# Substitution by substitution in a minibinder for a DUF596 protein

The target was a DUF596 domain-containing protein from Gammaproteobacteria.

Target sequence: MLLCCRDSEEFKEIVEWSQGLAVDALWLSVCKTFSCEGYNDRKRIFLQVLAELILEGRVFLANGDRLKGDVVEQIAAFDSAWPAEQDTDEALFWITKDGVSWVPGGLVWVYKDGTEVWT

Starting binder: SNELIDEVIEFVEEVRKELNEALKKKDEKKLEELKEKSRKKVKELLKKASDEREIRILARVHNALEKVEDIYEFFRIIFSLLSVAKFIKRNQ

All structures and outcomes here came from computer prediction rather than measurement, and real binding may differ.

1. The first step was R76P + S83F, both in the binder's fourth helix. R76 had rested against the target's W94, while S83 touched target L21 and A22 and hydrogen bonded to the A22 backbone. The pair ranked far worse than the start. No reliable binding arrangement emerged. Proline disrupts helices, and phenylalanine is bulky and lacks serine's hydroxyl, so either could have been responsible.

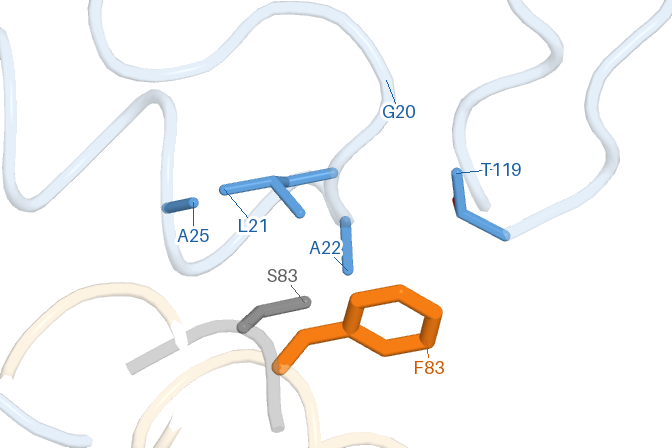
S83F near target L21, A22 and A25, with the old side chain in gray, the new one in orange and target residues in blue. Dashes in these pictures mark polar contacts in a single prediction; the discussion ignores those that don't recur across predictions.

2. V84A trimmed a fourth-helix valine that lay against the target's L28 and A91. The substitution was predicted to be harmless, though no better, and the starting design remained the current lead. Alanine only grazed target A91, suggesting that valine's extra nonpolar contact contributed little.

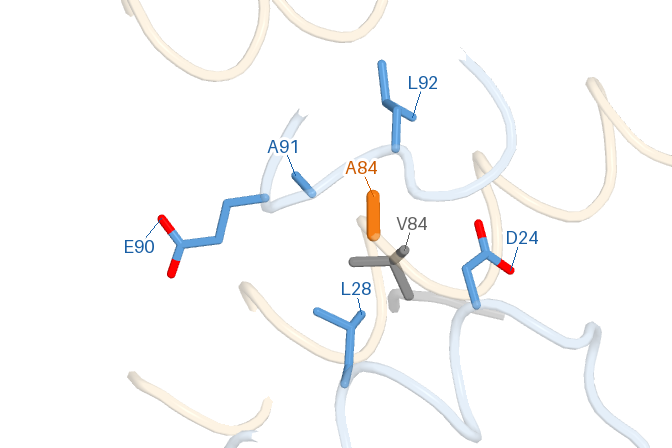
V84A beside target L28, A91 and L92.

3. Next came K43R + R56Y. K43, in the second helix, had no consistent contact with the target, and R56, in the third, just brushed target E90. The modelled interaction got stronger, and both substitutions entered the current lead. R43 still made no lasting contact, but Y56 leaned against target D89 and hydrogen bonded to it. The binder's first helix also engaged, with R16 reaching target G20 and V117, and N20 the backbone of target W118. Tyrosine's ring and hydroxyl offered a plausible explanation, although neither substitution was tested alone.

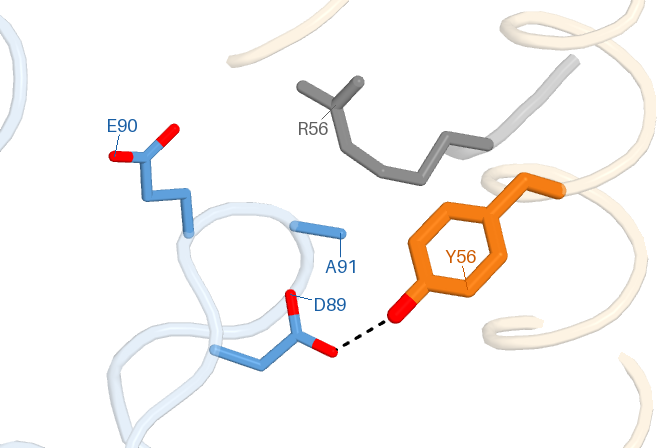
R56Y next to target D89, E90 and A91.

4. Y56R + V61I restored arginine where tyrosine had bonded to target D89, and enlarged a third-helix valine that skimmed target L92. The result was a predicted loss. I61 settled against L92, but R56 found no stable partner. This fitted the idea that tyrosine was useful at 56, though the isoleucine may have carried a cost of its own.

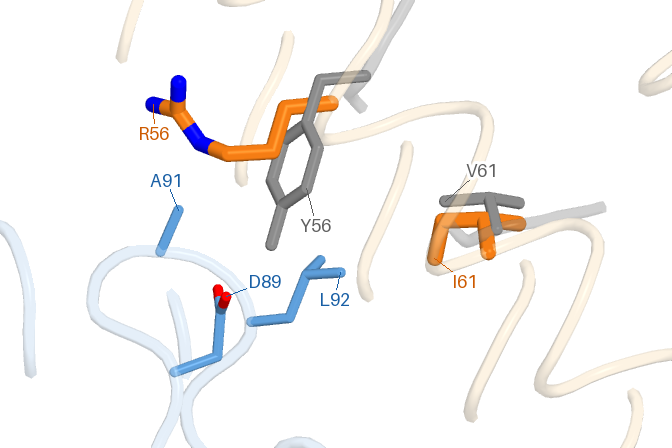
Y56R + V61I with target D89, A91 and L92.

5. I77L swapped one isomer for another at a fourth-helix position touching the target's W94 and I95. It ranked worse than the current lead. Leucine kept both partners, so the local contacts did not explain the drop. The binder's R16 and N20 let go of the target, perhaps because the different branching shifted the fit.

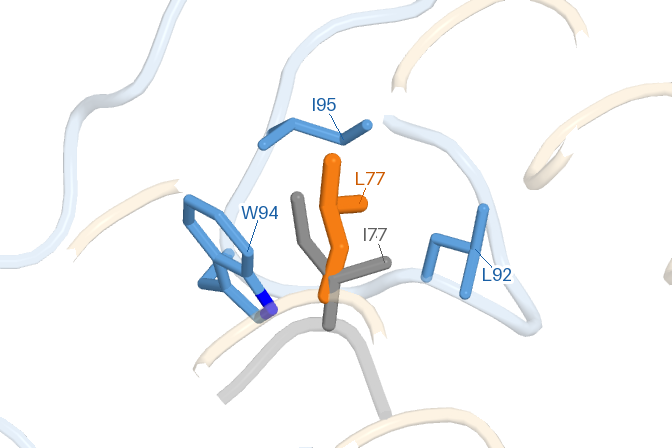
I77L alongside target L92, W94 and I95.

6. R60L + F87M changed two well-connected residues. R60, in the third helix, had formed a salt bridge with target D89, lain against L92 and hydrogen bonded to the backbone of I95 and T96. F87, in the fourth, had contacted target W17 and L28. The pair was predicted to destabilize the complex severely. The binder could no longer be placed with confidence. Both a charged group and an aromatic ring were gone, and this step could not separate their effects.

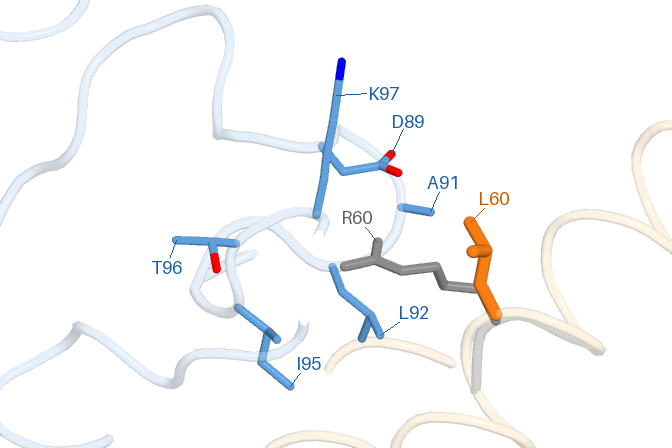
R60L laid onto the earlier design's pose, near target D89, L92, I95 and T96.

7. In V61P + V84D, the replaced valines had been lightly touching target L92 and resting on target A91, respectively. A large predicted loss followed. The binding arrangement became uncertain. Proline may have distorted the third helix, or aspartate may have been costly beside a partly nonpolar surface.

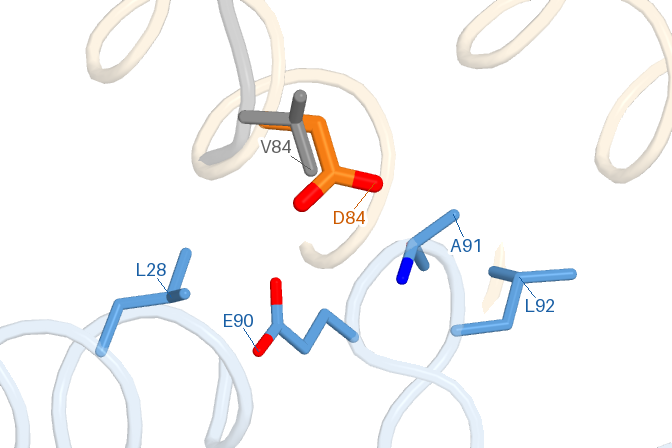
V84D laid onto the earlier design's pose, near target L28, E90, A91 and L92.

8. F87M was then tried alone, replacing the ring that met the target's W17 and L28. The modelled interaction got much weaker. Methionine still reached both residues, so being hydrophobic and in contact was apparently not enough. A flat, rigid ring probably filled this patch better than a flexible chain.

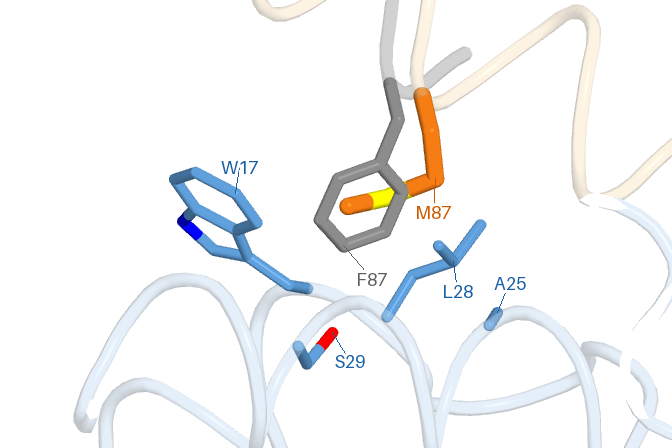
F87M among target W17, A25, L28 and S29.

9. R60G removed the side chain that linked the binder to target D89, L92, I95 and T96. This was predicted to be very harmful. No dependable placement of the binder was found. Glycine could supply none of arginine's side-chain interactions, and it may also have loosened the helix.

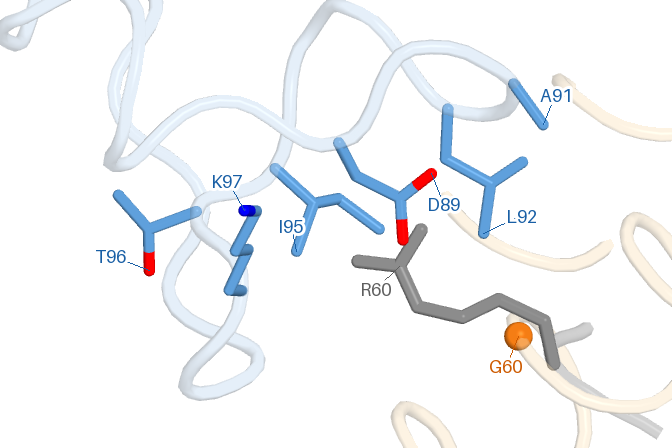
R60G facing target D89, L92, I95 and T96.

10. The next step combined R16W + S80H. The binder's R16 had hydrogen bonded to the backbone of target G20 and touched V117, while S80, in the fourth helix, had hydrogen bonded to target D24 and W94. The variant ranked far below the current lead. Its position on the target was unresolved. Histidine may have been too large for the serine's site, but the tryptophan could also have been at fault.

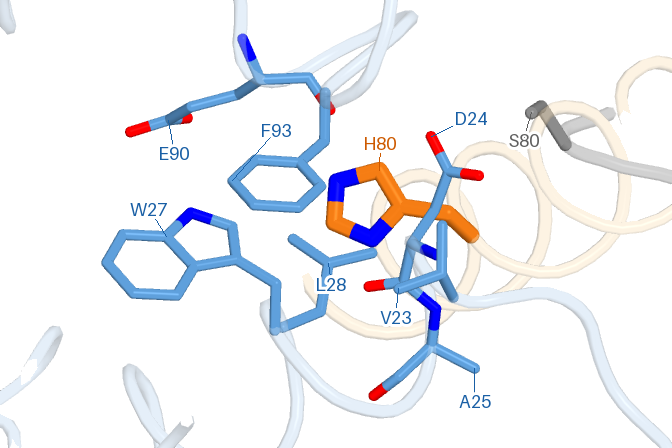
S80H laid onto the earlier design's pose, near target D24, A25 and L28.

11. F87I put a branched side chain in place of the ring beside target W17 and L28. The predicted loss was large. Like methionine, isoleucine kept both partners, and the binder's neighboring K86 slipped off target L21. Together, the two replacements suggested that phenylalanine's size and shape mattered beyond its hydrophobicity.

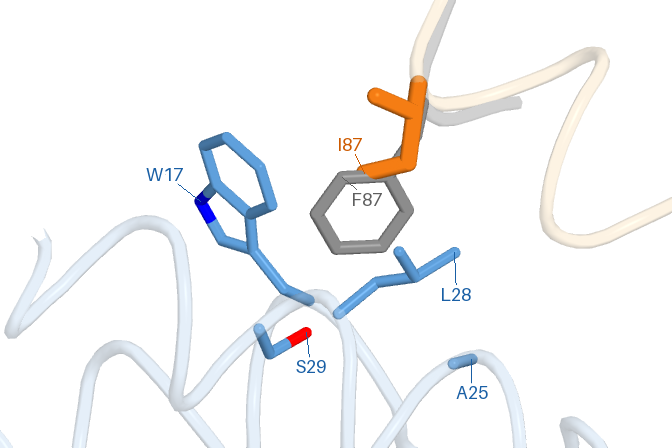
F87I with target W17, A25, L28 and S29.

12. R60Y exchanged the arginine, with its salt bridge to target D89 and bonds to the target backbone, for an aromatic residue. It was predicted to destabilize the complex greatly. Tyrosine looked well connected, touching target D89, L92 and K97 and hydrogen bonding to the backbone of I95 and K97. It could not form the salt bridge, however, which pointed to a need for positive charge.

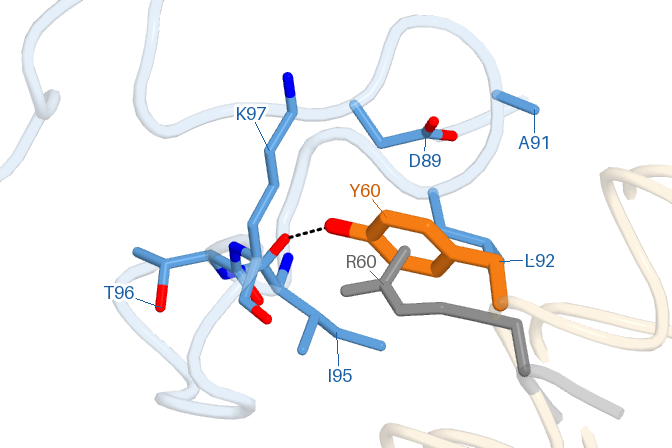
R60Y among target D89, L92, I95 and K97.

13. S80E replaced the serine that hydrogen bonded to the target's D24 and W94. The modelled interaction became far weaker. Glutamate touched target A22 and W94, but lost serine's hydrogen bonds and brought its negative charge close to D24. Crowding and repulsion probably both played a part.

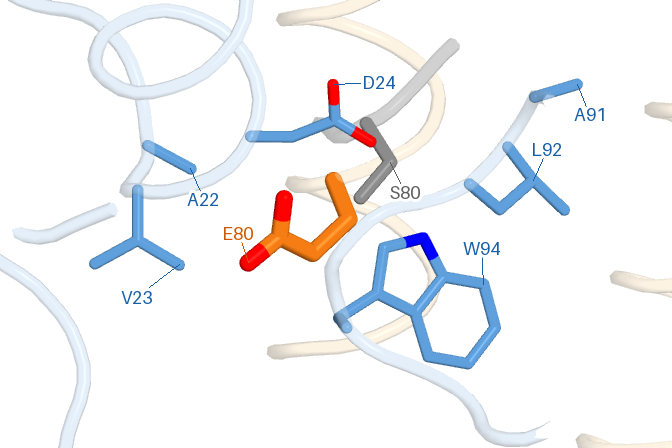
S80E beside target A22, D24 and W94.

14. R60I placed a nonpolar residue where arginine had joined target D89, L92, I95 and T96. This design ranked much worse. Isoleucine held on to L92 alone, which suggested that hydrophobic contact was only a small part of what arginine provided.

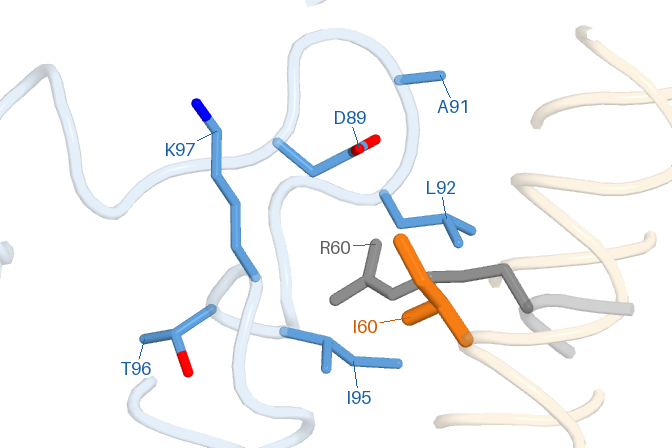
R60I opposite target D89, L92, I95 and T96.

15. S80A + V84E altered both the serine bonded to target D24 and W94 and the valine against target A91. The modelled interaction was essentially unchanged, and the current lead stayed. A80 nestled against target D24. E84 also came near that like charge, but it touched target A91 and L92 and hydrogen bonded to the L92 backbone. Perhaps small size mattered more than the hydroxyl at 80, or the glutamate's new contacts made up for a loss there.

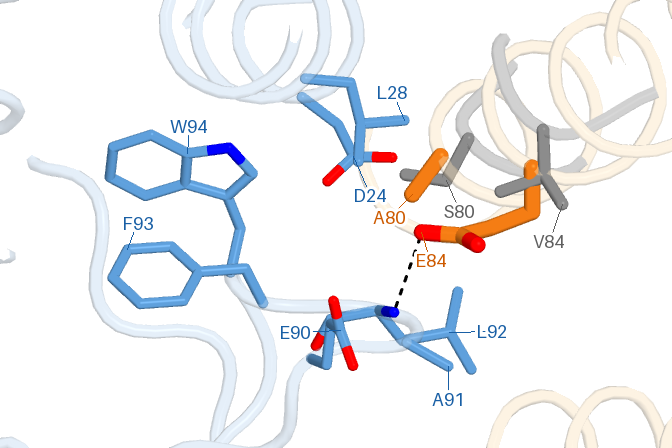
S80A + V84E with target D24, A91, L92 and W94.

16. R76M + N91D changed two polar residues in the fourth helix. R76 had hydrogen bonded to target N63 and touched W94 and G106, while the binder's N91 had hydrogen bonded to target K32. The combination was predicted to be highly harmful. M76 retained only target W94, and D91 sat against target W17 without forming a salt bridge to K32. The lost hydrogen bonds were a likely cause, though the blame could not be divided.

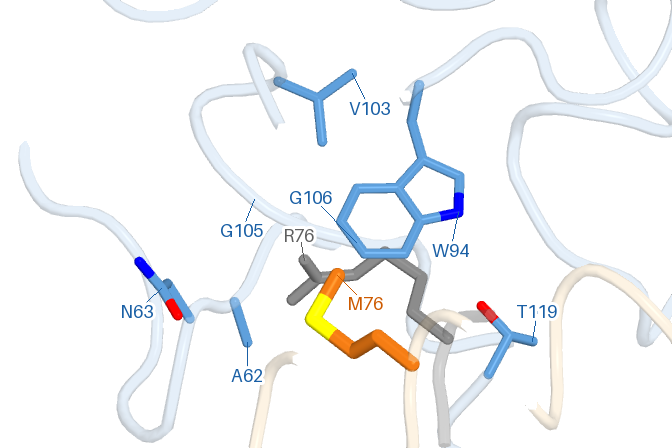
R76M near target N63, W94 and G106.

17. R60K was a conservative substitution for the arginine that paired with target D89 and bonded to the backbone of I95 and T96. It brought a predicted loss, though a milder one than glycine, tyrosine or isoleucine had. Lysine preserved the salt bridge and the contact with target L92, but not the backbone bonds. Charge seemed to do part of the job, with arginine's broad guanidinium group supplying the rest.

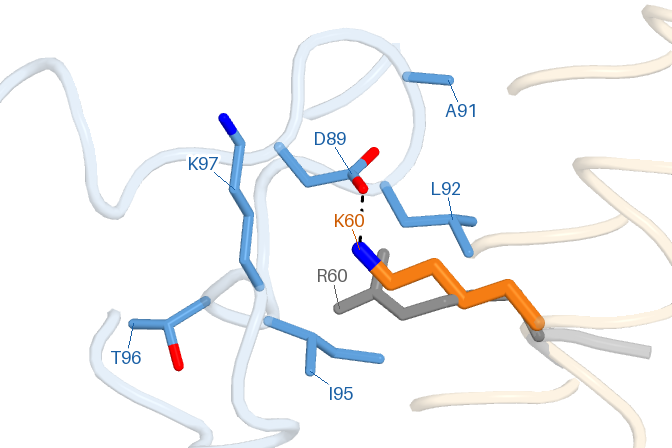
R60K facing target D89, L92, I95 and T96.

18. F75H changed a fourth-helix phenylalanine that had no persistent contact with the target. It was predicted to be helpful and joined the current lead. Histidine only brushed target W118 and T119, too little to explain the gain clearly. Elsewhere, R60 added hydrogen bonds to the backbone of target A91 and L92. The binder's R16 and N20 lost their contacts, so these were apparently dispensable, although they had also vanished in several poorer variants.

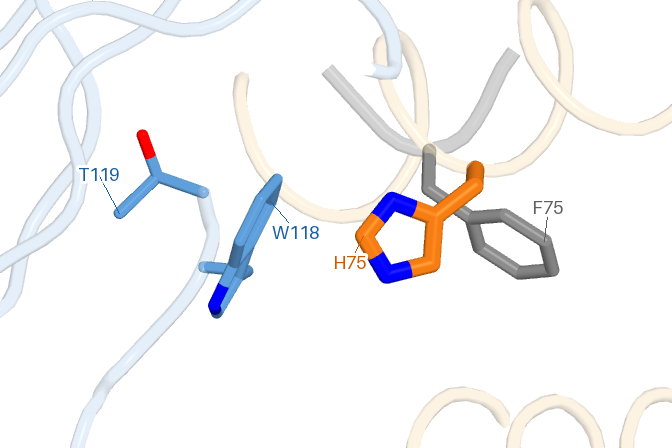
F75H near target W118 and T119.

19. F79W enlarged a ring one helical turn from H75, where phenylalanine had touched target L21 and T119. The substitution was predicted to stabilize the complex and was kept. Tryptophan lay against target V117 and T119, and H75 now made fuller contact with T119, while R60 gave up some backbone bonds. The larger ring probably covered the target's C-terminal segment better.

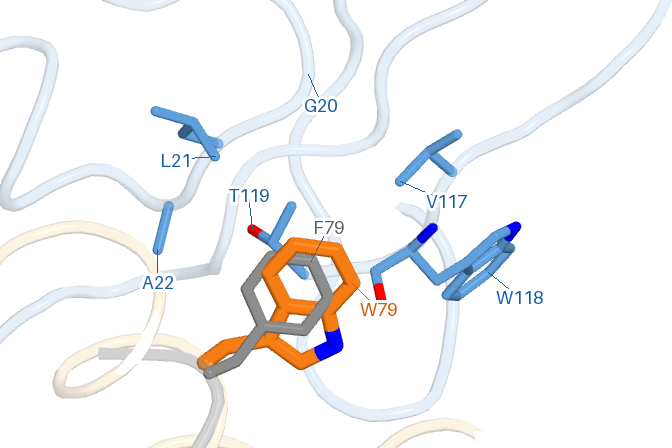
F79W among target L21, V117, W118 and T119.

The best design overall carried K43R + R56Y + F75H + F79W. It ranked far better than the start, and its interface was predicted with confidence.

Final binder: SNELIDEVIEFVEEVRKELNEALKKKDEKKLEELKEKSRKKVRELLKKASDEREIYILARVHNALEKVEDIYEFHRIIWSLLSVAKFIKRNQ

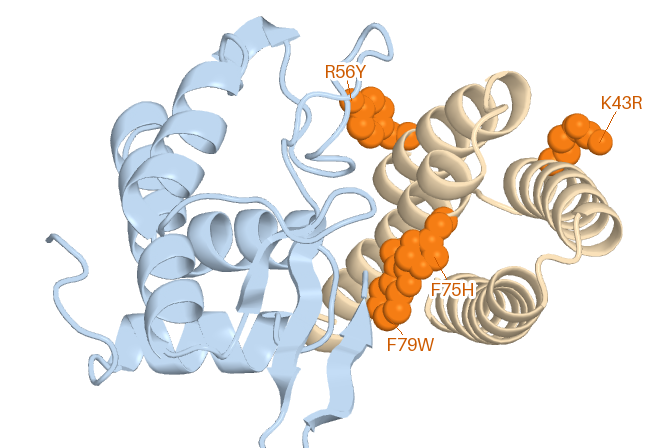
The final complex, with the target in pale blue, the binder in pale orange and side chains that differ from the start as orange spheres.

For this target, the predictions favored an interface carried by the binder's third and fourth helices. The clearest preferences were arginine at 60, pairing with target D89 and bonding to the nearby backbone, and phenylalanine at 87, against target W17 and L28. They also favored a small side chain at 80 beside target D24 and W94, isoleucine over leucine at 77, and histidine at 75 and tryptophan at 79 near target T119. Tyrosine at 56, facing target D89, and the polar residues at binder positions 76 and 91 looked worth keeping, but that evidence came only from paired substitutions. Position 84 was more forgiving, accepting alanine, or glutamate when accompanied by S80A.

The predictions argued against replacing R60, even with lysine, trading the ring at 87 for an aliphatic chain, or putting a large or acidic residue at 80. Helical prolines also appeared risky, though neither was tested alone.